# An antibody Fv against a polymer-forming cytoskeletal protein

This site asks a binder to grip a surface of mixed charge, where lysines and aspartates lie among short strands and loops with few large hydrophobic side chains. Covering a charged group costs it water, and that cost must be repaid with a suitable partner. The target is a polymer-forming cytoskeletal protein from Alphaproteobacteria, possibly a single domain of it.

Target sequence: MKPVSHTNRLNVGKNVKLKGGVITCDILSVEGKIEASLPSASEIEIGSGGYFKGKAKVTNADISGDFEGELQVKDVLTIRKGGVVSGTVRYGKIVIESGGKISGDMQSFDSMESGR

Starting Fv: VH: QVQLTESGPGLVAPSQSLSITCTVSGFSLTSRRVHWVRQPPGKGLEWLVVIYADGTTDYNSALKSRLSISKDNSKSQVFLKMNSLQTDDTAMYYCARGRDMDYWGQGTTLTVSS VL: DIELTQSPATLSVTPGDSVSLSCRASQSVKNKLHWYQQKSHESPRLLIKYASTLESGIPSRFSGSGSGTDFTLSINSVETEDFGMYFCQQDHGFESTFGGGTKLEIK

The two are predicted to dock like this:
């Protein structure tokens, strides 16, 4: 008997605007505009045209839109073409594709961390 | 030659505070994170907290209101403080290095008893 | 938080037997699952990191497999020094958790 794996996913569609509050989910996918706190999630995905402002702590991040605020990414922060991340950023490993941008106070969690 | 050594008070009365120290050698606290993990007698391991090389921290949320972690990089020491101790905080307290916890101290016993 | 369930709780074997220990996560931890051995009166010792990578200095009779939610630690031909507790640990989330442990004991 295998356990049933259930992933709590929240999708914020392109014409949706959310402001305030605390989000609890495993995967947050943002195509619209959101200002919130995401205190713990496995993944955040910000699509082209998506916008997240606030505080997020995630294991992995995939950014093609805009993130503004405080971002902590335990494993891999990927900034795709067109992606912009600004503010206070901490990560395990960062991957910036051509055309991605990051600005502000950014630093890895450990200088000798085994991220490979 | 990586070594971690815990030291603490041993016996503490209920409602008091714990302060224990992890002293490290063979690596720098500016390059590697350090965790605290405890083990009540005859029971399993419970993760408590981590302090990263950059000073960022993460806590076991069930205990966060009573825990704090700090470090002194120049002295190679990590400090754990736990407030409002109860008898079920009696355990062996370990510090461990790195994301994969490849090195552990020998542990220090805390007994919380009236 | 991510719950890890280890089974069986106790496994009684004769030296030379081959065994498998199970660790199941309540949600995917990808490969961020590590295995530790703890002998009586000792600190835990890292055996397997990232589900399947054998830690330096650990005998090759130990191996790990799995990903996502189902993980297995295998010991090929158990030796007398292998008896003790075995714990799995996930570091996928910001809050790490350990499984309840499996006791490997002599039959």
């Amino acid at each position: 008997m295998k356990p049933v794996s259930h992933t709590n996913r929240l999708n914020v569609g392109k014409n949706v605007k959310l402001k305030g509050g605390v989000i609890t989910c495993d995967i947050l996918s943002v195509e619209g505009k959101i200002e919130a706190s995401l205190p713990s999630a496995s993944e955040i995905e910000i699509g082209s045209g998506g916008y997240f402002k606030g505080k997020a702590k995630v294991t992995n991040a995939d950014i093609s839109g805009d993130f503004e605020g405080e971002l902590q990414v335990k494993d891999v922060l990927t900034i795709r073409k067109g992606g912009v991340v600004s503010g206070t950023v901490r990560y395990g490993k960062i991957v910036i594709e051509s055309g991605g941008k990051i600005s502000g106070d950014m630093q890895s969690f450990d200088s000798m961390e085994s991220g490979r | 030659q990586v070594q971690l050594t815990e030291s603490g008070p041993g016996l503490v009365a209920p409602s008091q505070s714990l302060s224990i120290t992890c002293t490290v050698s063979g690596f720098s606290l500016t390059s590697r994170r350090v965790h605290w993990v405890r083990q009540p007698p005859g029971k399993g391991l419970e993760w408590l907290v981590v302090i990263y090389a950059d000073g960022t921290t993460d806590y076991n949320s069930a205990l966060k209101s009573r825990l704090s972690i700090s470090k002194d990089n120049s002295k190679s020491q990590v400090f754990l403080k736990m407030n409002s101790l109860q008898t079920d905080d009696t355990a062996m307290y370990y510090c461990a290095r790195g994301r994969d916890m490849d090195y552990w101290g020998q542990g220090t016993t805390l007994t919380v008893s009236s | 938080d991510i719950e890890l369930t280890q089974s069986p709780a106790t496994l009684s074997v004769t030296p030379g037997d081959s065994v498998s220990l199970s660790c199941r996560a309540s949600q995917s931890v990808k490969n961020k699952l590590h295995w530790y051995q703890q002998k009586s009166h000792e600190s835990p010792r890292l055996l397997i990191k990232y589900a399947s990578t054998l830690e330096s200095g650990i005998p090759s009779r130990f191996s790990g497999s799995g990903s996502g939610t189902d993980f297995t630690l295998s010991i090929n031909s158990v030796e007398t020094e292998d008896f003790g507790m075995y714990f799995c640990q996930q570091d996928h989330g910001f809050e790490s958790t350990f499984g309840g442990g499996t006791k490997l004991e002599i039959k």

Binder residues are labelled heavy or light and numbered sequentially along each chain. All structures and binding outcomes here are computed, and none is measured in the lab. Each step modifies the incumbent, the best design so far.

## Heavy CDR2 and light CDR3

Step 1 makes heavy Y52R and T56I, replacing two residues that rest against target F109. This variant is predicted to be a much weaker binder than the starting design and is dropped. The model cannot place it reliably. Losing an aromatic partner for F109 is a plausible cause, though the substitutions are not separated.

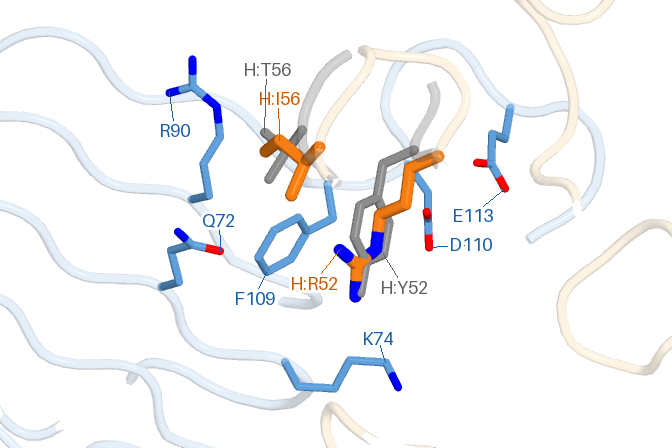
Heavy Y52R and T56I with target K74, R90, F109 and D110; in close-ups, old side chains are gray, new ones orange and target residues blue. Each close-up shows one of several predicted models, with close polar atoms joined by dashes; only those that persist from model to model count as bonds in the text.

Step 2 makes light H92F and S96E. The histidine hydrogen-bonds to target S42 and lies against T59, while the serine has no lasting contact. The binder bearing both outperforms the incumbent in the prediction and replaces it. Light F92 packs against S42 and T59, keeping its backbone bond to T59. Light E96 forms a salt bridge with target K74, and heavy R99 no longer crowds that lysine. Better charge pairing probably contributes.

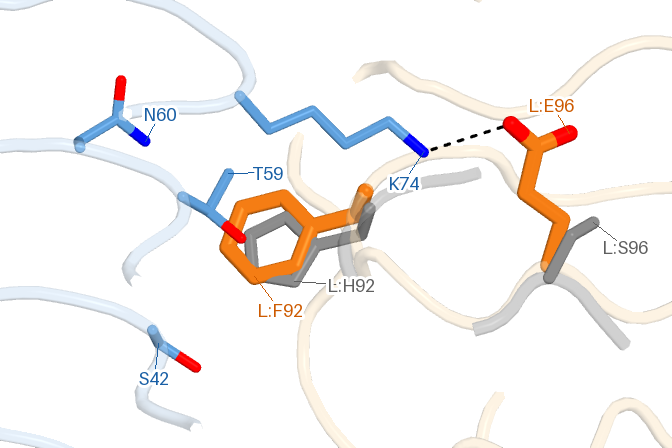
Light H92F and S96E with target S42, T59 and K74.

Step 3 makes light D91N and G93D, at two positions whose backbones hydrogen-bond to target K74. Together they severely impair predicted binding and are discarded. No dependable pose emerges, but moving the negative charge may disturb the loop around the lysine.

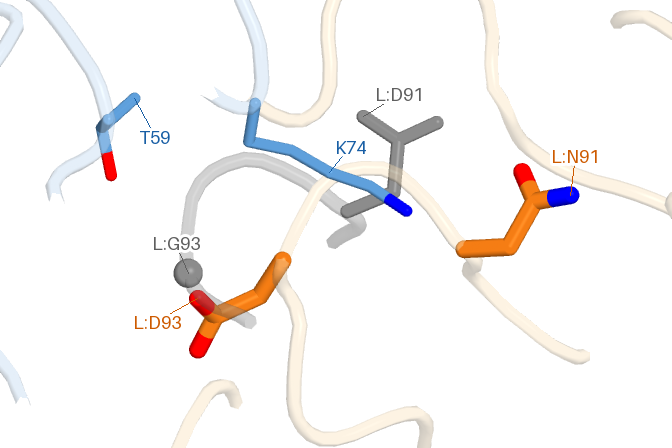
Light D91N and G93D with target T59 and K74.

Step 4 makes heavy A53I and D54Q. Both original residues bond backbone to backbone with target F109; the alanine also contacts D110, and the aspartate pairs with R90. When these enter the incumbent, modelled binding declines sharply, so neither stays. The pose is uncertain, though a branched isoleucine may be too bulky where the backbones meet.

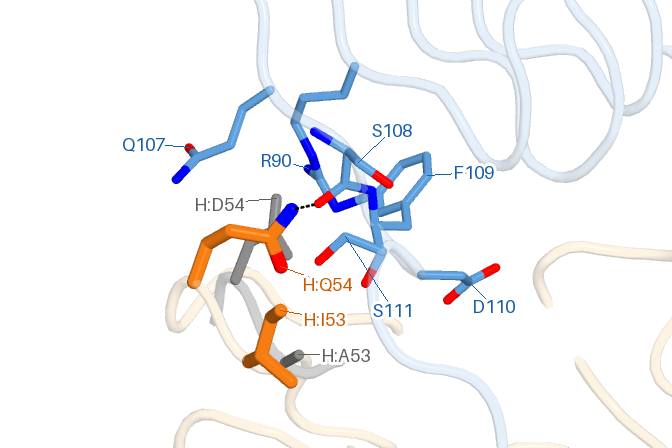
Heavy A53I and D54Q with target R90, F109 and D110.

## The heavy loops around target F109 to M112

Step 5 makes heavy S31D and Y52F. The serine contacts target M112, including through a backbone bond, and the tyrosine leans on F109. Computed binding is stronger than the incumbent's, and both carry forward. Heavy D31 adds a hydrogen bond to target S111, which may account for the gain. Heavy F52 still meets F109, suggesting that the hydroxyl is dispensable.

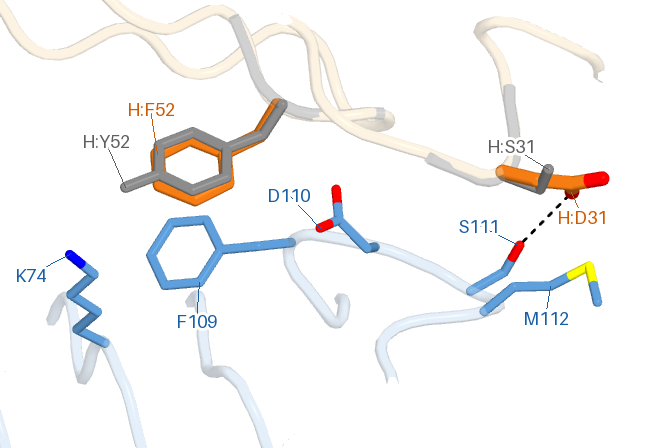
Heavy S31D and Y52F with target F109, S111 and M112.

Step 6 makes heavy D100E, where the aspartate has no persistent target contact. The variant is predicted to be about as effective a binder as the incumbent, which stays. The glutamate also finds no partner, consistent with a conservative change outside the contact surface.

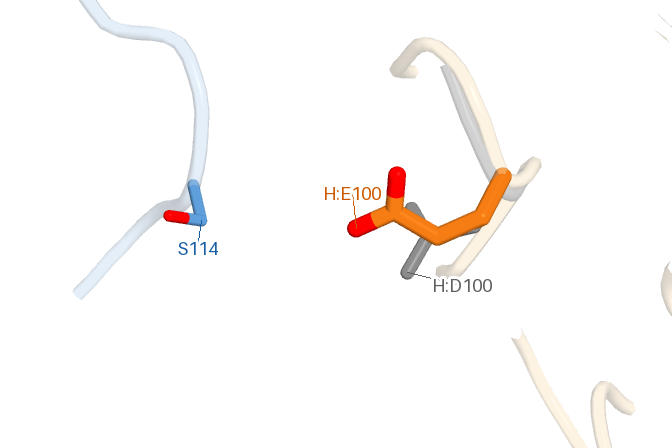
Heavy D100E with target S114.

Step 7 makes heavy R33N and A53G. The arginine forms a salt bridge with target D110 but sits near the like-charged K74, and the alanine packs against D110. This binder outperforms the incumbent in the model and succeeds it. Heavy N33 hydrogen-bonds to D110, and heavy G53 keeps its backbone bonds. Heavy T30 gains a backbone bond to target S111, while heavy R99 trades its bridge with target D75 for packing and a bond to the K74 backbone. Less repulsion and a closer backbone fit could both help.

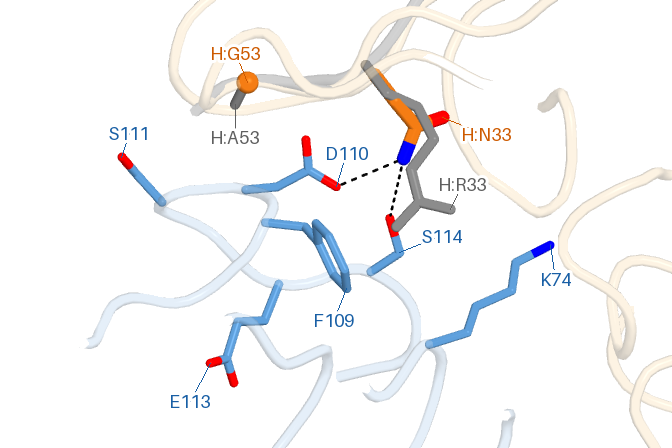
Heavy R33N and A53G with target K74, F109, D110 and S111.

## Both chains around target K74 and F109

Step 8 makes heavy R99N and light D91K, replacing two residues that hydrogen-bond to target K74. The pair greatly impairs predicted binding and is rejected. The model settles on no convincing complex. A new positive charge near K74 and the loss of the arginine's reach are both possible causes.

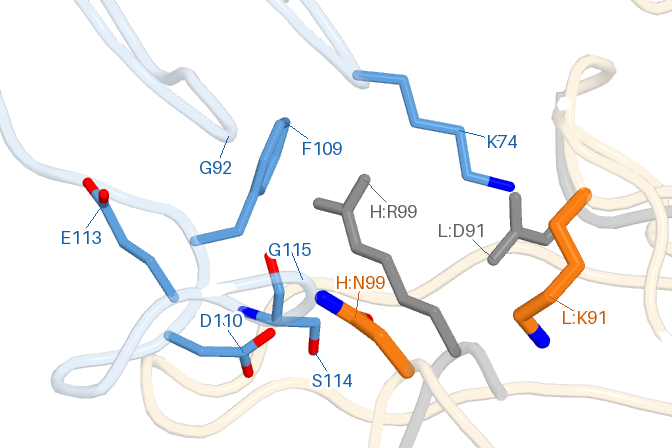
Heavy R99N and light D91K laid onto the earlier pose, with target K74 and D110.

Step 9 makes heavy F52L and light K32N. The phenylalanine packs against target F109, and the lysine pairs with D75. With both introduced, computed binding falls steeply, and the incumbent stands. No trustworthy pose shows whether the missing ring or the missing salt bridge matters more.

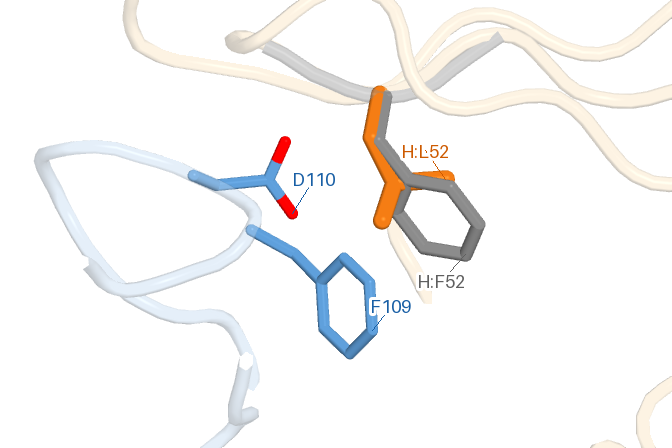
Heavy F52L laid onto the earlier pose, with target F109 and D110.

Step 10 makes heavy D54T alone, removing the aspartate that bridges to target R90 and contacts F109. Predicted binding is weaker than the incumbent's, so the aspartate stays. The threonine retains the F109 contacts and touches Q107, but heavy T30 loses a bond to target S111. The likely problem is that threonine gives up the R90 contact with too little in return.

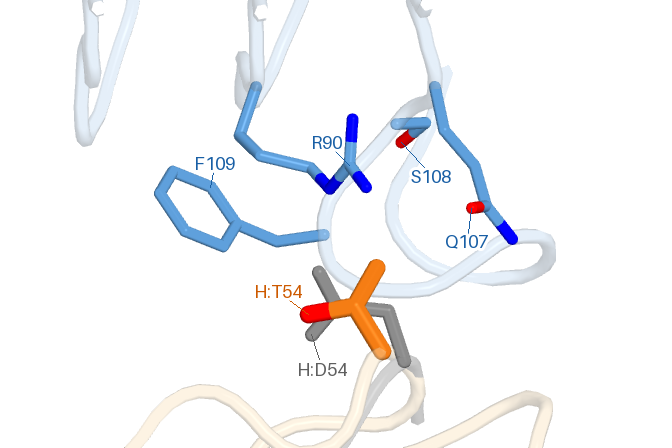
Heavy D54T with target R90, Q107 and F109.

Step 11 makes light G93S, where the glycine backbone bonds to target K74. This variant is a stronger binder in the prediction and becomes the incumbent. The serine keeps that bond and adds no contact, while heavy N33 stops packing against target D110. The contacts do not explain the gain; a less flexible loop is one possibility.

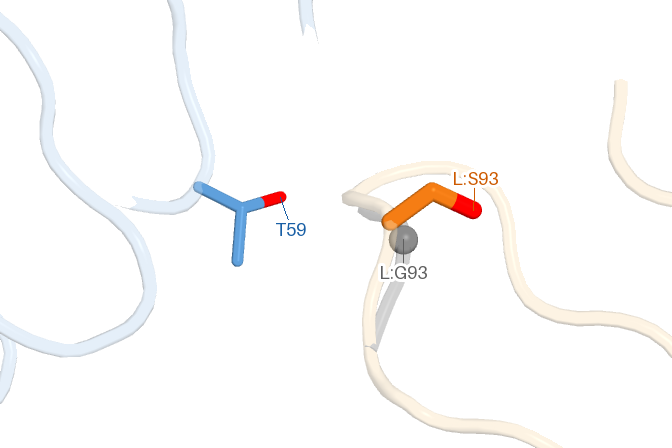
Light G93S with target T59.

Step 12 makes heavy F52N and light Q27D. The phenylalanine rests on target F109, whereas the glutamine only grazes S5, D26 and S42. The resulting binder badly underperforms the incumbent in the model and is set aside. Its placement is unreliable. Ring loss is again the main suspect, although an aspartate near target D26 could add repulsion.

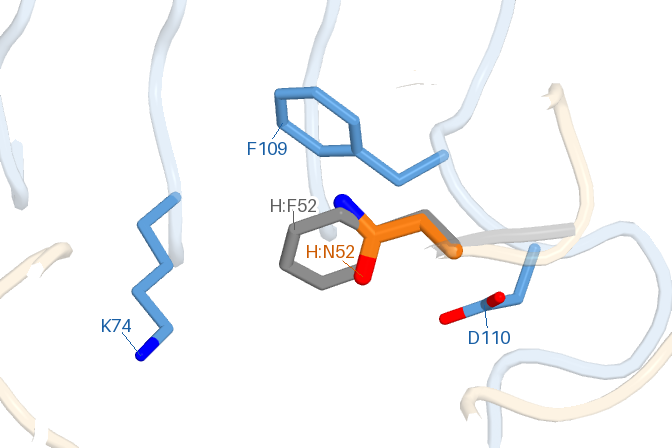
Heavy F52N laid onto the earlier pose, with target K74, F109 and D110.

Step 13 makes heavy F52W and D54M. Both outgoing residues contact target F109, and the aspartate pairs with R90. Together the substitutions improve predicted binding and are adopted. Heavy W52 spans F109 and K74, heavy M54 packs along R90, Q107 and F109 with its backbone bond intact, and heavy N33 regains its packing on D110. The salt bridge is therefore not essential here. Broader packing probably compensates, though neither substitution can take sole credit.

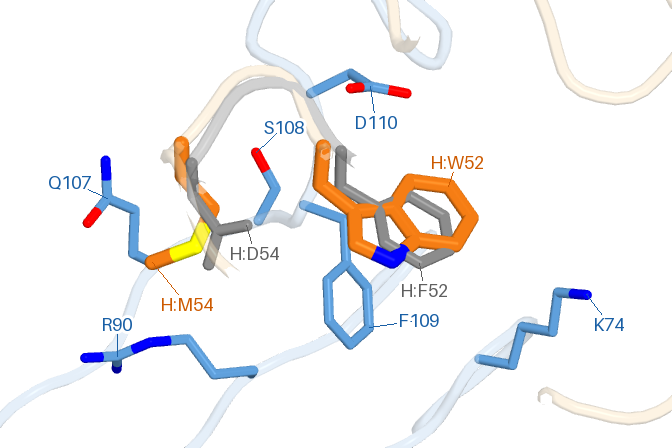
Heavy F52W and D54M with target K74, R90, Q107 and F109.

## Backbone contacts along target F109 to S111

Step 14 makes heavy T30H and light D91Y. The original residues bond through their backbones to target S111 and K74, respectively. Modelled binding declines from the incumbent's level, and neither is kept. Heavy H30 only brushes S111. Light Y91 keeps its bond, but packing is lost between heavy R99 and K74 and between light F94 and target V58. Either substitution could be loosening the fit.

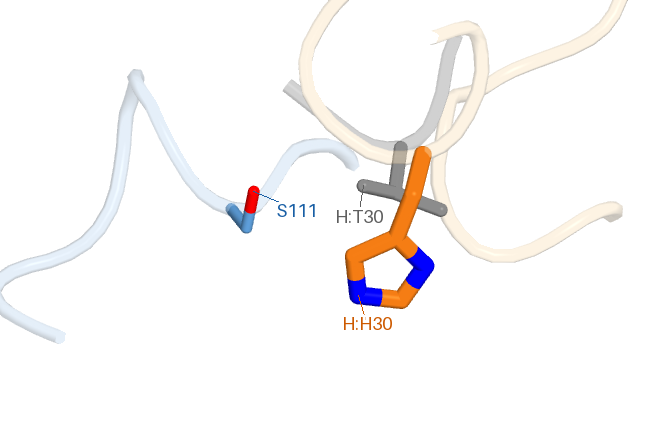
Heavy T30H with target S111.

Step 15 makes heavy T30Y alone, again replacing the threonine bonded to target S111. Computed binding is on par with that of the incumbent, which is retained. Tyrosine preserves both backbone bonds, so bulk at this position is unlikely by itself to explain the previous loss.

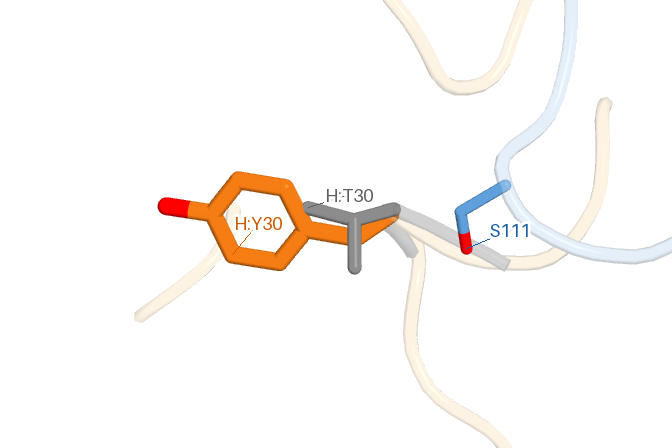
Heavy T30Y with target S111.

Step 16 makes heavy G53P and R99G. The glycine backbone bonds to target F109 and D110, and the arginine holds K74. The variant is predicted to be a far weaker binder and is discarded. Heavy P53 packs against D110 but loses both bonds, as expected of a residue without an amide hydrogen. Heavy G99 makes no stable contact, and the backbone bonds from heavy T30 and D31 to target S111 and M112 disappear. New packing by heavy W52 on D110 and light R24 on target P3 evidently cannot compensate.

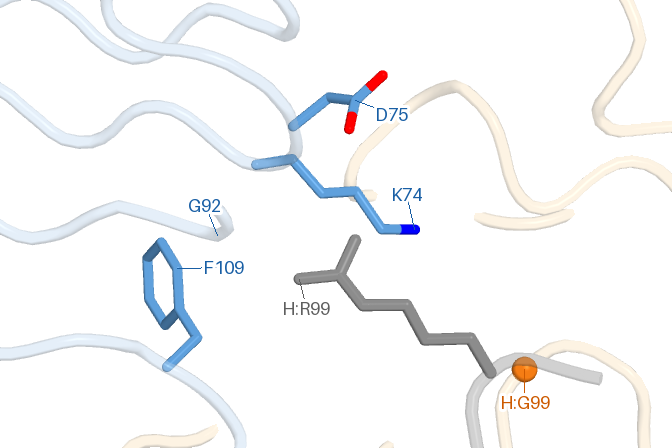
Heavy G53P and R99G with target K74, D75 and F109.

## What the target wants

The best design comes from step 13 and carries heavy S31D, R33N, Y52W, A53G and D54M with light H92F, G93S and S96E. It is predicted to bind far better than the start, with a confidently modelled interface.

Final Fv: VH: QVQLTESGPGLVAPSQSLSITCTVSGFSLTDRNVHWVRQPPGKGLEWLVVIWGMGTTDYNSALKSRLSISKDNSKSQVFLKMNSLQTDDTAMYYCARGRDMDYWGQGTTLTVSS VL: DIELTQSPATLSVTPGDSVSLSCRASQSVKNKLHWYQQKSHESPRLLIKYASTLESGIPSRFSGSGSGTDFTLSINSVETEDFGMYFCQQDFSFEETFGGGTKLEIK

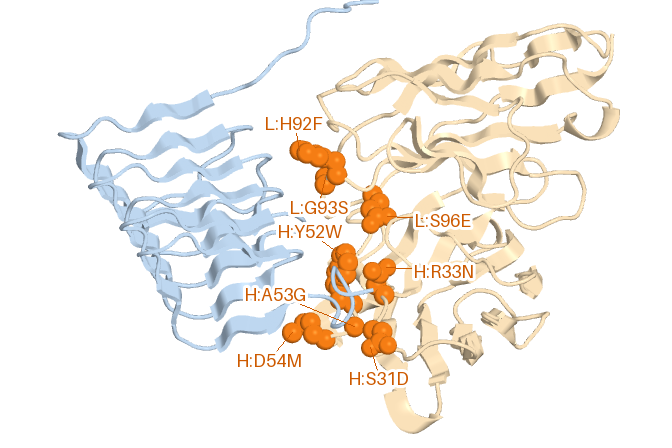
The final complex, with the target pale blue, the binder pale orange and changed side chains as orange spheres.

Along target F109 to M112, the predictions favor backbone pairing through heavy 30, 31, 53 and 54. They prefer an aromatic ring at heavy 52, a tiny residue at 53, aspartate at 31 and a neutral hydrogen-bonding side chain at 33. Heavy 54 does well reaching target R90, with aspartate or, alongside W52, methionine.

Around target K74, they favor light D91, S93 and E96 with heavy R99, flanked by aromatic rings at light 92 and 94. Salt bridges from heavy D58 to target K57 and light K32 to target D75 persist, though neither is tested alone.

The predictions argue against threonine at heavy 54. They also discourage non-aromatic residues at heavy 52, isoleucine or proline at heavy 53, and replacing heavy R99 or light D91, although these warnings all rest on paired substitutions.